Scientist: A tyrosine near the target's C-terminus sits between a strand and a helix of our 76-residue minibinder. The target is a homing endonuclease LAGLIDADG domain-containing protein.

Its sequence is: MAYVAGYLDGEGCFVYINSPTIQVASVFPYTLKLFAESFGGKVKKRRPNDGIRKVYYDWRTFGDTSIDIINLTLPYLHEKKQQAELMLLMRKAKKGPERDGMGAQLVAMKKIEYD

The starting binder is: DATFYLIDGVRVRARHTYDPRRERFRFDMDLQVGDRRIPVVARVKFPEKYVTPAFSAQTQKLVVAQTVDRVLRQLQ

Predicted complex (target, then binder):
Amino acid sequence: MAYVAGYLDGEGCFVYINSPTIQVASVFPYTLKLFAESFGGKVKKRRPNDGIRKVYYDWRTFGDTSIDIINLTLPYLHEKKQQAELMLLMRKAKKGPERDGMGAQLVAMKKIEYD
Amino acid sequence: DATFYLIDGVRVRARHTYDPRRERFRFDMDLQVGDRRIPVVARVKFPEKYVTPAFSAQTQKLVVAQTVDRVLRQLQ
Repeated sequence: MAYVAGYLDGEGCFVYINSPTIQVASVFPYTLKLFAESFGGKVKKRRPNDGIRKVYYDWRTFGDTSIDIINLTLPYLHEKKQQAELMLLMRKAKKGPERDGMGAQLVAMKKIEYD
Repeated sequence: DATFYLIDGVRVRARHTYDPRRERFRFDMDLQVGDRRIPVVARVKFPEKYVTPAFSAQTQKLVVAQTVDRVLRQLQ
């Protein structure tokens, strides 16, 4: 779990719109396919249409799969630990203004600017 | 009006202000790590429509926790 947590801290994205979502993008598909085999979710090949960006791969998990990954990796997370904790709180919250405010907190935590 | 925390052996005094024009919190934190006093300033963008006393306090707690983790890693 420490390896997975380190990878998520560096390359992972915790997102919560309608359900908890983990996203990892990479130009190298091997690790993403290993994560999909180990934890579930899907790996998709993405072809940007801007003529500039490279083809890349995108591993995504949704719902309880995301929560299970978070619970398993939480003791080893550092940079994104608070985002992961917020995801767990949002899963318990009912849809509505409180969860929307938590969603704003999740977005805010992605761009903490230190002096 | 400061709030105090004890996280992973680090004492933190924190306060925040909110700038509605820029839609940003500013957090002023003083971390006491052993005998060292480490001042930290952090800023986050946060929509004004969600600013309440409860969300402001909760956001401060989240930022304080990340700041402690960040500082402890830097001192290793």

How do they fit together?

Colleague: All structures and binding effects here are computed, not measured. The binder's fourth strand pairs with the target's tail on either side of that tyrosine, Tyr114. The following loop and helix cover the target helix carrying Ala104, Gln105 and Met109.

Scientist: In the binder, does swapping Gln66 to Glu and Arg70 to Leu raise, lower or preserve binding?

Colleague: It lowers predicted binding. On the binder helix, Glu66 loses glutamine's contact with target Gln82, while Leu70 still touches target Tyr114. The more negative helix may suit the target's nearby Glu79 poorly.

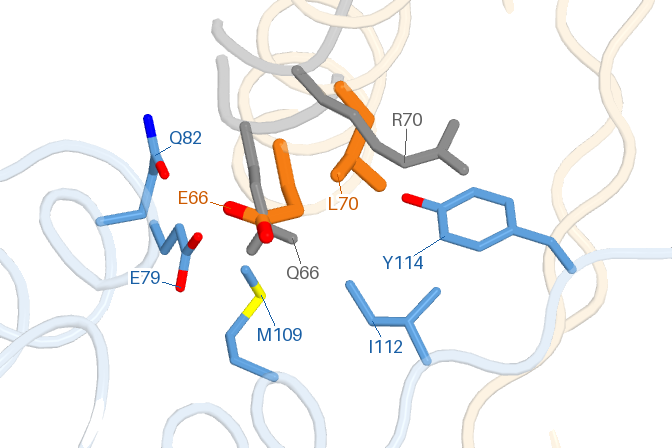
Gln66 to Glu and Arg70 to Leu near target Glu79, Gln82 and Tyr114, with old side chains gray, new ones orange and target residues blue. Each close-up shows one of several predicted models, with close polar atoms joined by dashes; the discussion ignores those that don't recur across predictions.

Scientist: Is binding better or worse with Val44 to Asn and Phe46 to Thr?

Colleague: Far worse, by prediction. Strand position 44 keeps target Ile112 but loses Ala108. In the loop, Thr46 gives up the ring's contacts with target Ala104 and Gln105, and neighbouring loop contacts disappear too. Small polar groups probably cover this greasy patch poorly.

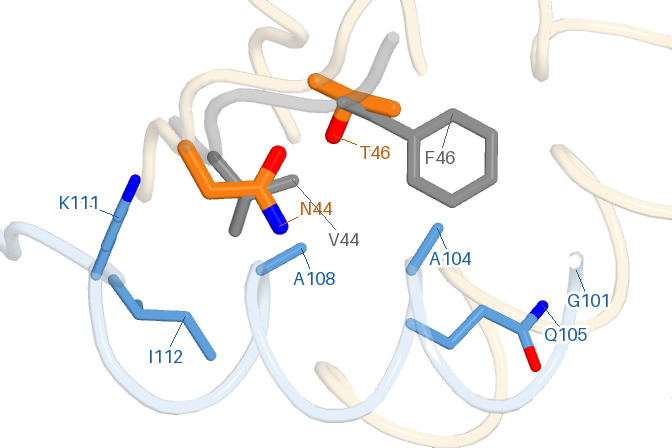
Val44 to Asn and Phe46 to Thr, with target Ala104, Gln105, Ala108 and Ile112.

Scientist: What do Arg43 to Glu and Gln58 to Lys do to affinity?

Colleague: Predicted affinity holds steady, so the starting design remains the current lead. Glu43 loses the salt bridge to target Asp115 and sits near the like-charged Glu113, while Lys58 only grazes target Gln105. Position 43 keeps its backbone hydrogen bond, which may matter more than its charge.

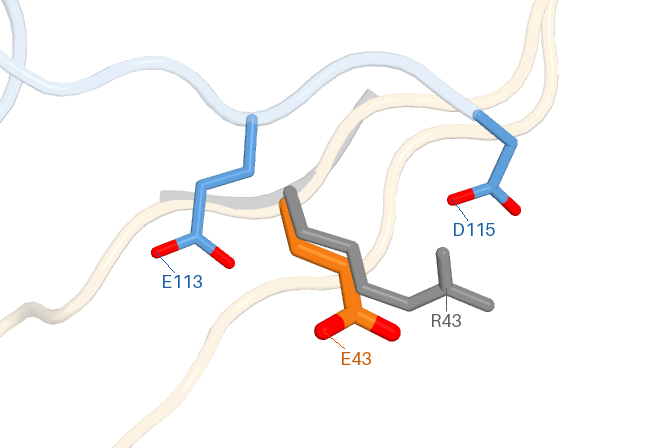
Arg43 to Glu beside target Glu113 and Asp115.

Scientist: Do Arg24 to Lys, Phe46 to Ser, Phe55 to Arg and Asp69 to Glu help or hurt?

Colleague: They hurt predicted binding. Lys24 keeps the salt bridge to target Glu113, Arg55 adds one to target Glu98, and Glu69 hydrogen-bonds to target His78. But Ser46 makes no lasting contact, and that loss may outweigh the polar gains.

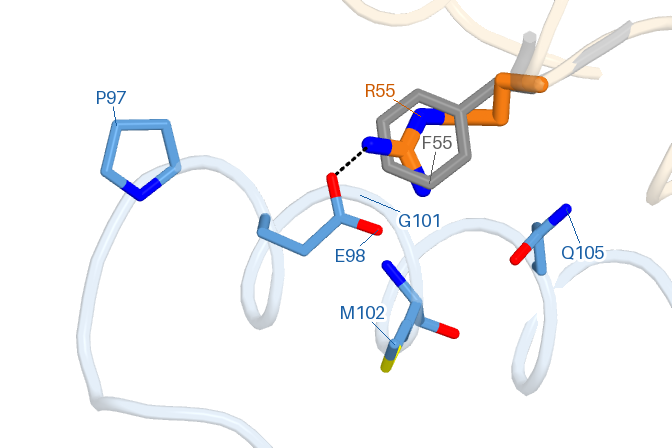
Phe55 to Arg with target Glu98, Gly101 and Gln105.

Scientist: Arg24 to Glu with Lys45 to Glu: good idea or bad?

Colleague: Bad idea; modelled binding drops. Position 24, on the third strand, loses its salt bridge to target Glu113, and position 45 hardly reaches the target either way. The target's acidic tail probably disfavors the added negative charge.

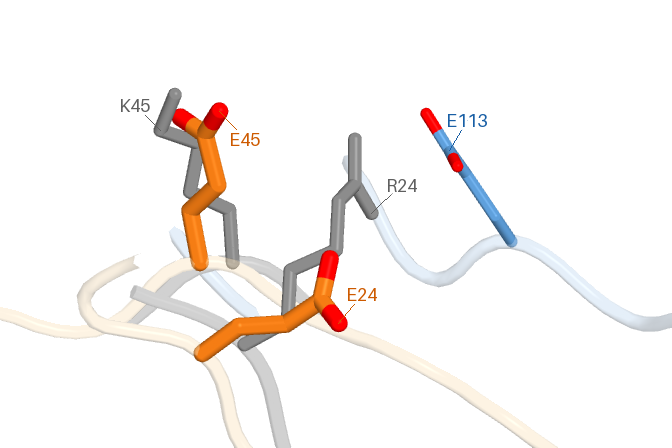
Arg24 to Glu and Lys45 to Glu, with target Glu113.

Scientist: What happens if I introduce Phe46 to Tyr and Leu62 to Ala?

Colleague: Binding is expected to decrease. Tyr46 keeps the ring's contacts and adds a hydrogen bond to the backbone of target Gly101. On the helix, however, Ala62 and Phe55 no longer rest against target Gln105. Shrinking the leucine is a plausible cause, though it isn't isolated.

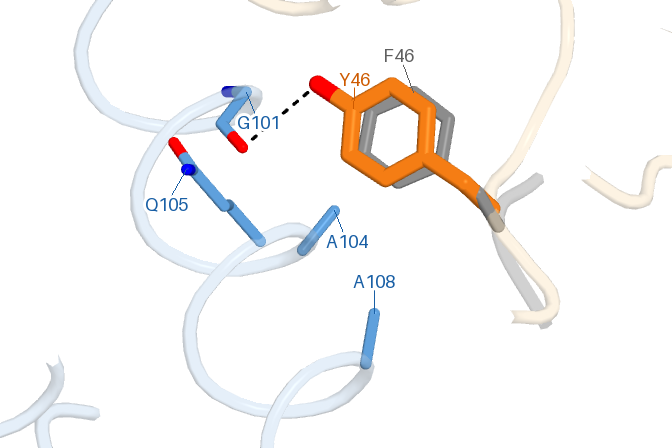
Phe46 to Tyr with target Gly101, Ala104 and Gln105.

Scientist: Do Phe46 to Leu and Asp69 to Glu raise, lower or preserve binding?

Colleague: They raise predicted binding, and this variant becomes the current lead. Leu46 lies on target Ala104 and Ala108 instead of Ala104 and Gln105, keeping a hydrophobic cover. Glu69 adds a hydrogen bond to target His78. Either swap could be responsible.

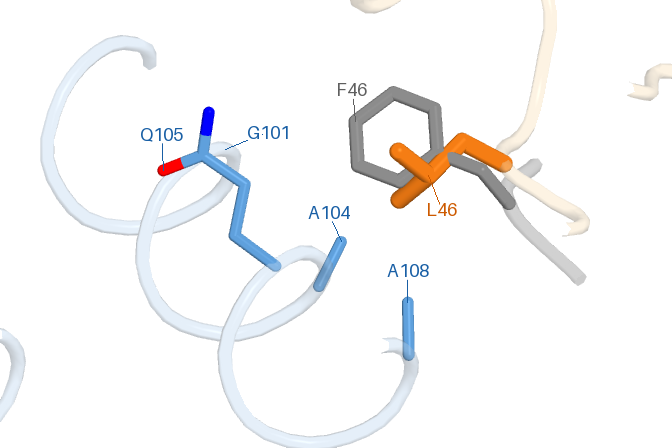
Phe46 to Leu with target Ala104, Gln105 and Ala108.

Scientist: Is Tyr50 to Asn with Arg70 to Ile better or worse than the current lead?

Colleague: Much worse, as modelled. The loop's tyrosine spans target Asp100, Gly101 and Ala104, whereas asparagine reaches only Ala104. A broad ring probably suits the flat surface at a glycine. Ile70 still meets target Tyr114, but the missing charge may also count.

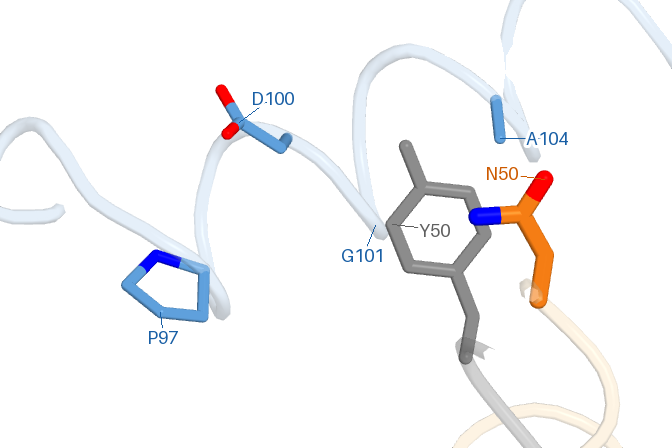
Tyr50 to Asn over target Asp100, Gly101 and Ala104.

Scientist: What do Val44 to Ser, Leu46 to Gly, Phe55 to Tyr and Leu62 to Tyr do to affinity?

Colleague: They sharply lower predicted affinity. Ser44 only brushes target Ile112, Gly46 loses both target alanines, and the binder shifts. Tyr55 now meets target Val15 and Ile17, and Tyr62 moves to target Gly103, Ala104 and Val107. Stripping two hydrophobic anchors may be what unseats it.

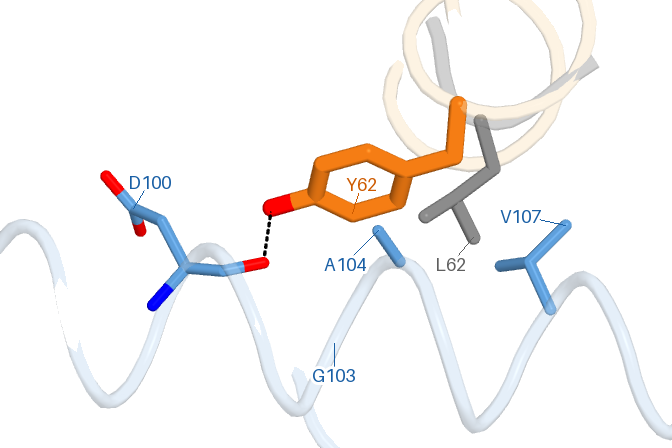
Leu62 to Tyr with target Asp100, Gly103, Ala104 and Val107, the old binder laid onto the new pose.

Scientist: Do Arg70 to Leu and Arg73 to Glu help or hurt?

Colleague: They hurt, in the prediction. Leu70 stays against target Tyr114, but position 73 trades a salt bridge with target Glu79 for a like-charge pairing and loses target His78. Repulsion at this end of the helix is a likely explanation.

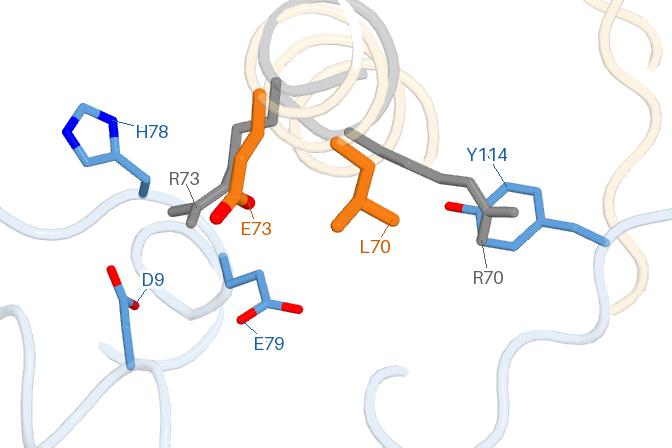
Arg70 to Leu and Arg73 to Glu near target His78, Glu79 and Tyr114.

Scientist: Is Arg43 to His with Val44 to Ile a good idea or a bad one?

Colleague: Neither, really; computed binding holds steady, and neither swap is kept. His43 retains the backbone pairing and replaces the salt bridge to target Asp115 with a hydrogen bond. Ile44 touches target Ala108 as well as Ile112. Both seem to preserve the strand's role.

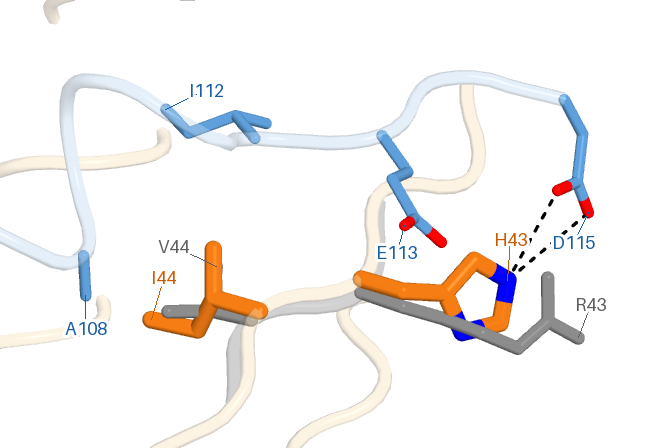
Arg43 to His and Val44 to Ile, with target Ala108, Ile112, Glu113 and Asp115.

Scientist: Suppose I introduce Phe55 to Leu and Val63 to Leu. What happens?

Colleague: Predicted binding decreases. Leu55 still covers target Gly101 and Gln105, and Leu63 gains firmer contact with target Ile112. Elsewhere, Leu46 loses target Ala108 and Thr67 loses its packing against target Tyr114. With gains and losses mixed, the contacts give no clear explanation.

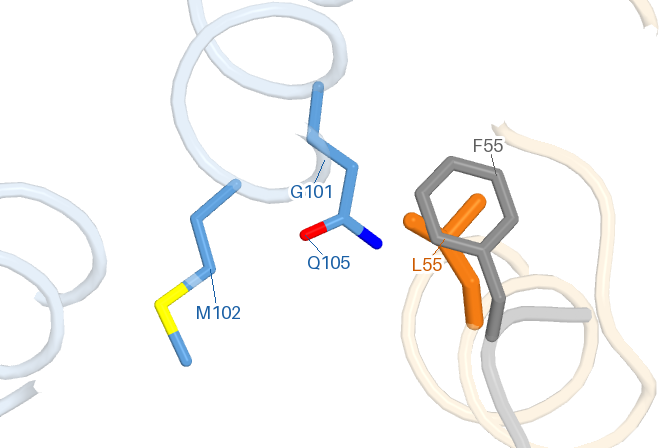
Phe55 to Leu beside target Gly101, Met102 and Gln105.

Scientist: Do Val40 to Met, Ala42 to Trp, Gln66 to Asn and Glu69 to His raise, lower or preserve binding?

Colleague: They greatly lower predicted binding, and the binder can't be placed reliably. In the current lead, the small Val40 and Ala42 fit against target Tyr114. Bulkier replacements might crowd it, but there are no trustworthy new contacts to confirm that.

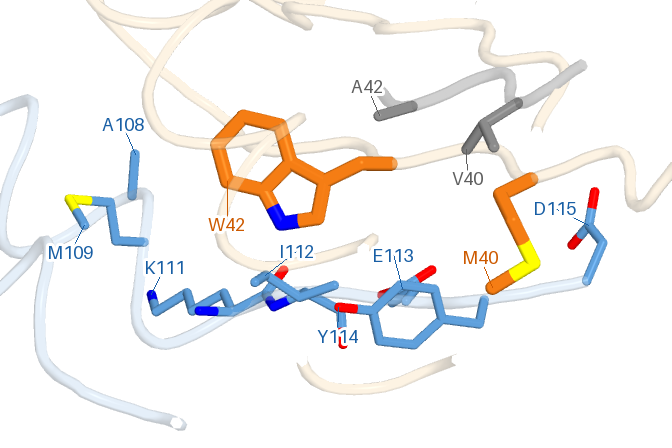
Val40 to Met and Ala42 to Trp, with target Ile112, Tyr114 and Asp115.

Scientist: Do Tyr50 to Phe and Gln66 to His leave binding better or worse?

Colleague: Better, by prediction, and both join the current lead. Phe50 keeps the tyrosine's contacts. His66 retains target Gln82 and Met109, adds packing against target Ile112 and Tyr114, and hydrogen-bonds to target Glu79 and Tyr114. A polar ring seems well suited to this partly greasy, partly polar pocket.

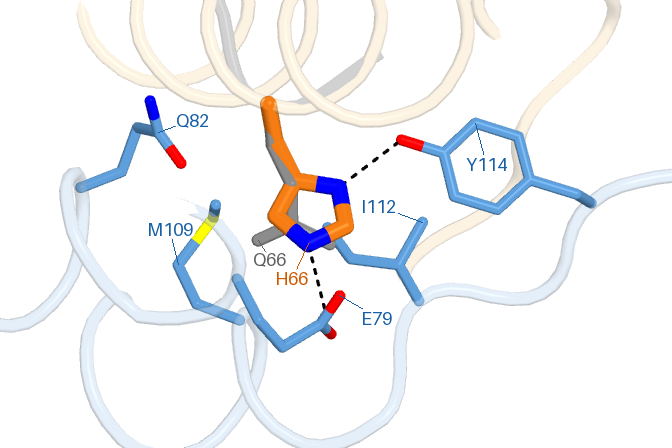
Gln66 to His among target Glu79, Gln82, Met109, Ile112 and Tyr114.

Scientist: What do Arg43 to Ile and Leu62 to Phe do to affinity?

Colleague: They lower computed affinity. Ile43 loses the salt bridge to target Asp115, while Phe62 leaves target Gln105 and picks up Gln82 and Leu89. Other variants tolerate losing that bridge, so suspicion leans toward the ring at 62.

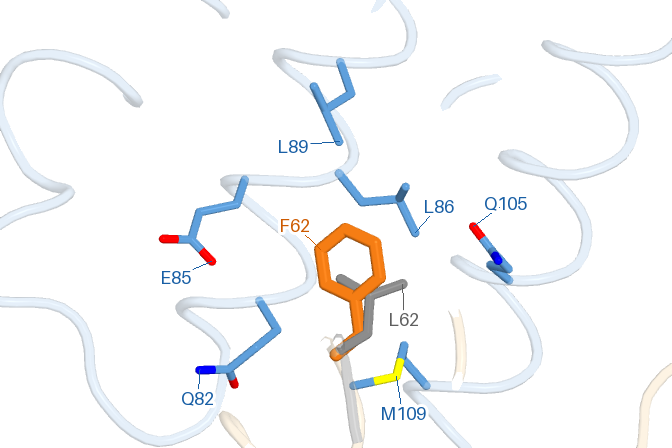
Leu62 to Phe with target Gln82, Leu86, Leu89, Gln105 and Met109.

Scientist: Do Leu46 to His and Arg73 to Gln help or hurt?

Colleague: They hurt predicted binding badly. Yet His46 keeps target Ala104 and Ala108 and adds Gln105, and Gln73 still touches target His78, so the contacts don't explain it. Burying a polar ring against alanines, or removing a positive charge near target Glu79, could be costly.

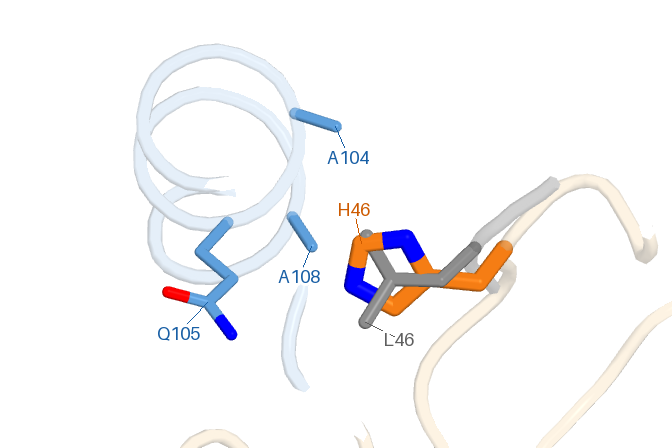
Leu46 to His with target Ala104, Gln105 and Ala108.

Scientist: Val41 to Thr and Phe50 to Tyr: good idea or bad?

Colleague: Neither; expected binding is about equal, and the current lead stays. Thr41 keeps the backbone hydrogen bond to target Asp115, and either ring at 50 covers the same patch. That suggests His66 drives the earlier gain, without proving it.

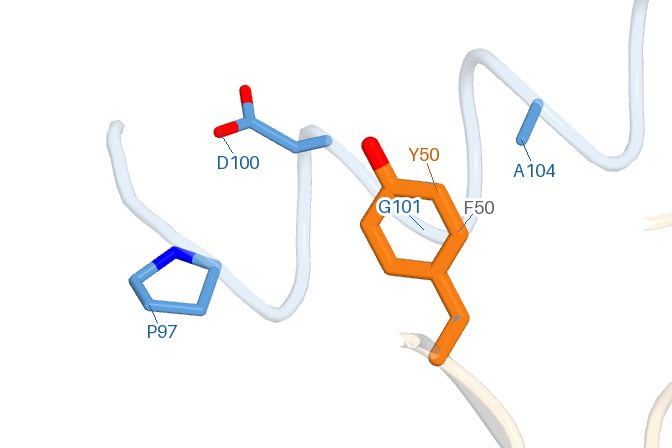
Phe50 to Tyr over target Asp100, Gly101 and Ala104.

Scientist: What happens with Val41 to Thr, Leu46 to Phe, Phe55 to Lys and Glu69 to Asp?

Colleague: Predicted binding increases, and all four are kept. Lys55 adds a salt bridge to target Glu98 while still lying along Gly101 and Gln105. Phe46 returns to target Ala104 and Gln105, and Val44 and Pro47 regain contacts beside it. Thr41 keeps the strand pairing, and Asp69 holds target His78 but loses a salt bridge to target Lys81. No single swap can take the credit.

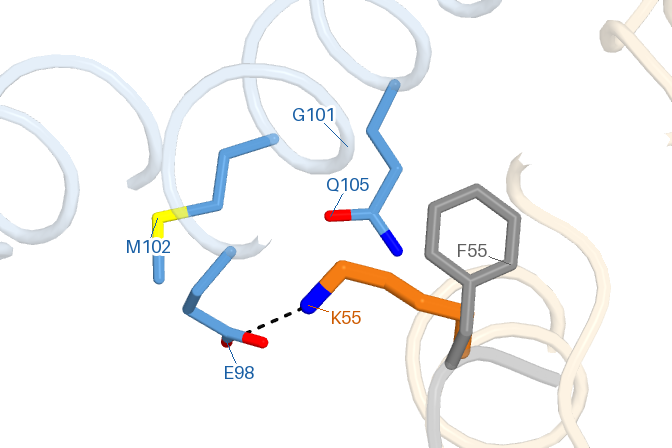
Phe55 to Lys with target Glu98, Gly101 and Gln105.

Scientist: Which design is best overall?

Colleague: That one, predicted to bind far better than the start, with a confidently modelled interface. Its net swaps are Val41 to Thr, Tyr50 to Phe, Phe55 to Lys and Gln66 to His.

Its sequence is: DATFYLIDGVRVRARHTYDPRRERFRFDMDLQVGDRRIPVTARVKFPEKFVTPAKSAQTQKLVVAHTVDRVLRQLQ

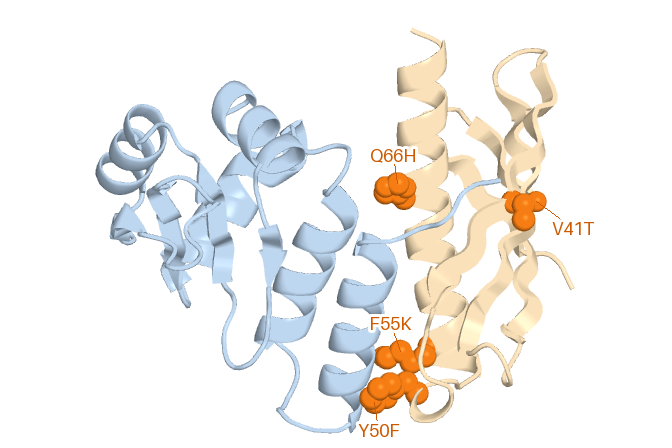
The final complex, with the target pale blue, the binder pale orange and side chains that differ from the start as orange spheres.

Scientist: So what does this target want from a binder?

Colleague: The swaps come in groups, so each preference is an inference. The predictions favor a strand pairing with the target's tail through the backbones of 41 and 43, whose side chains can vary. Against the target helix, they favor Val or Ile at 44, Phe or Leu at 46, an aromatic ring at 50 and Leu at 62. Histidine suits 66, between target Glu79 and Tyr114, and either acid suits 69, beside target His78. Positive charges at 24, 55, 70 and 73 complement the target's acidic rim.

They disfavor small or polar residues at 44 and 46, resizing 62, acids at 24 or 73, and probably bulk at 40 and 42, where target Tyr114 appears to need room.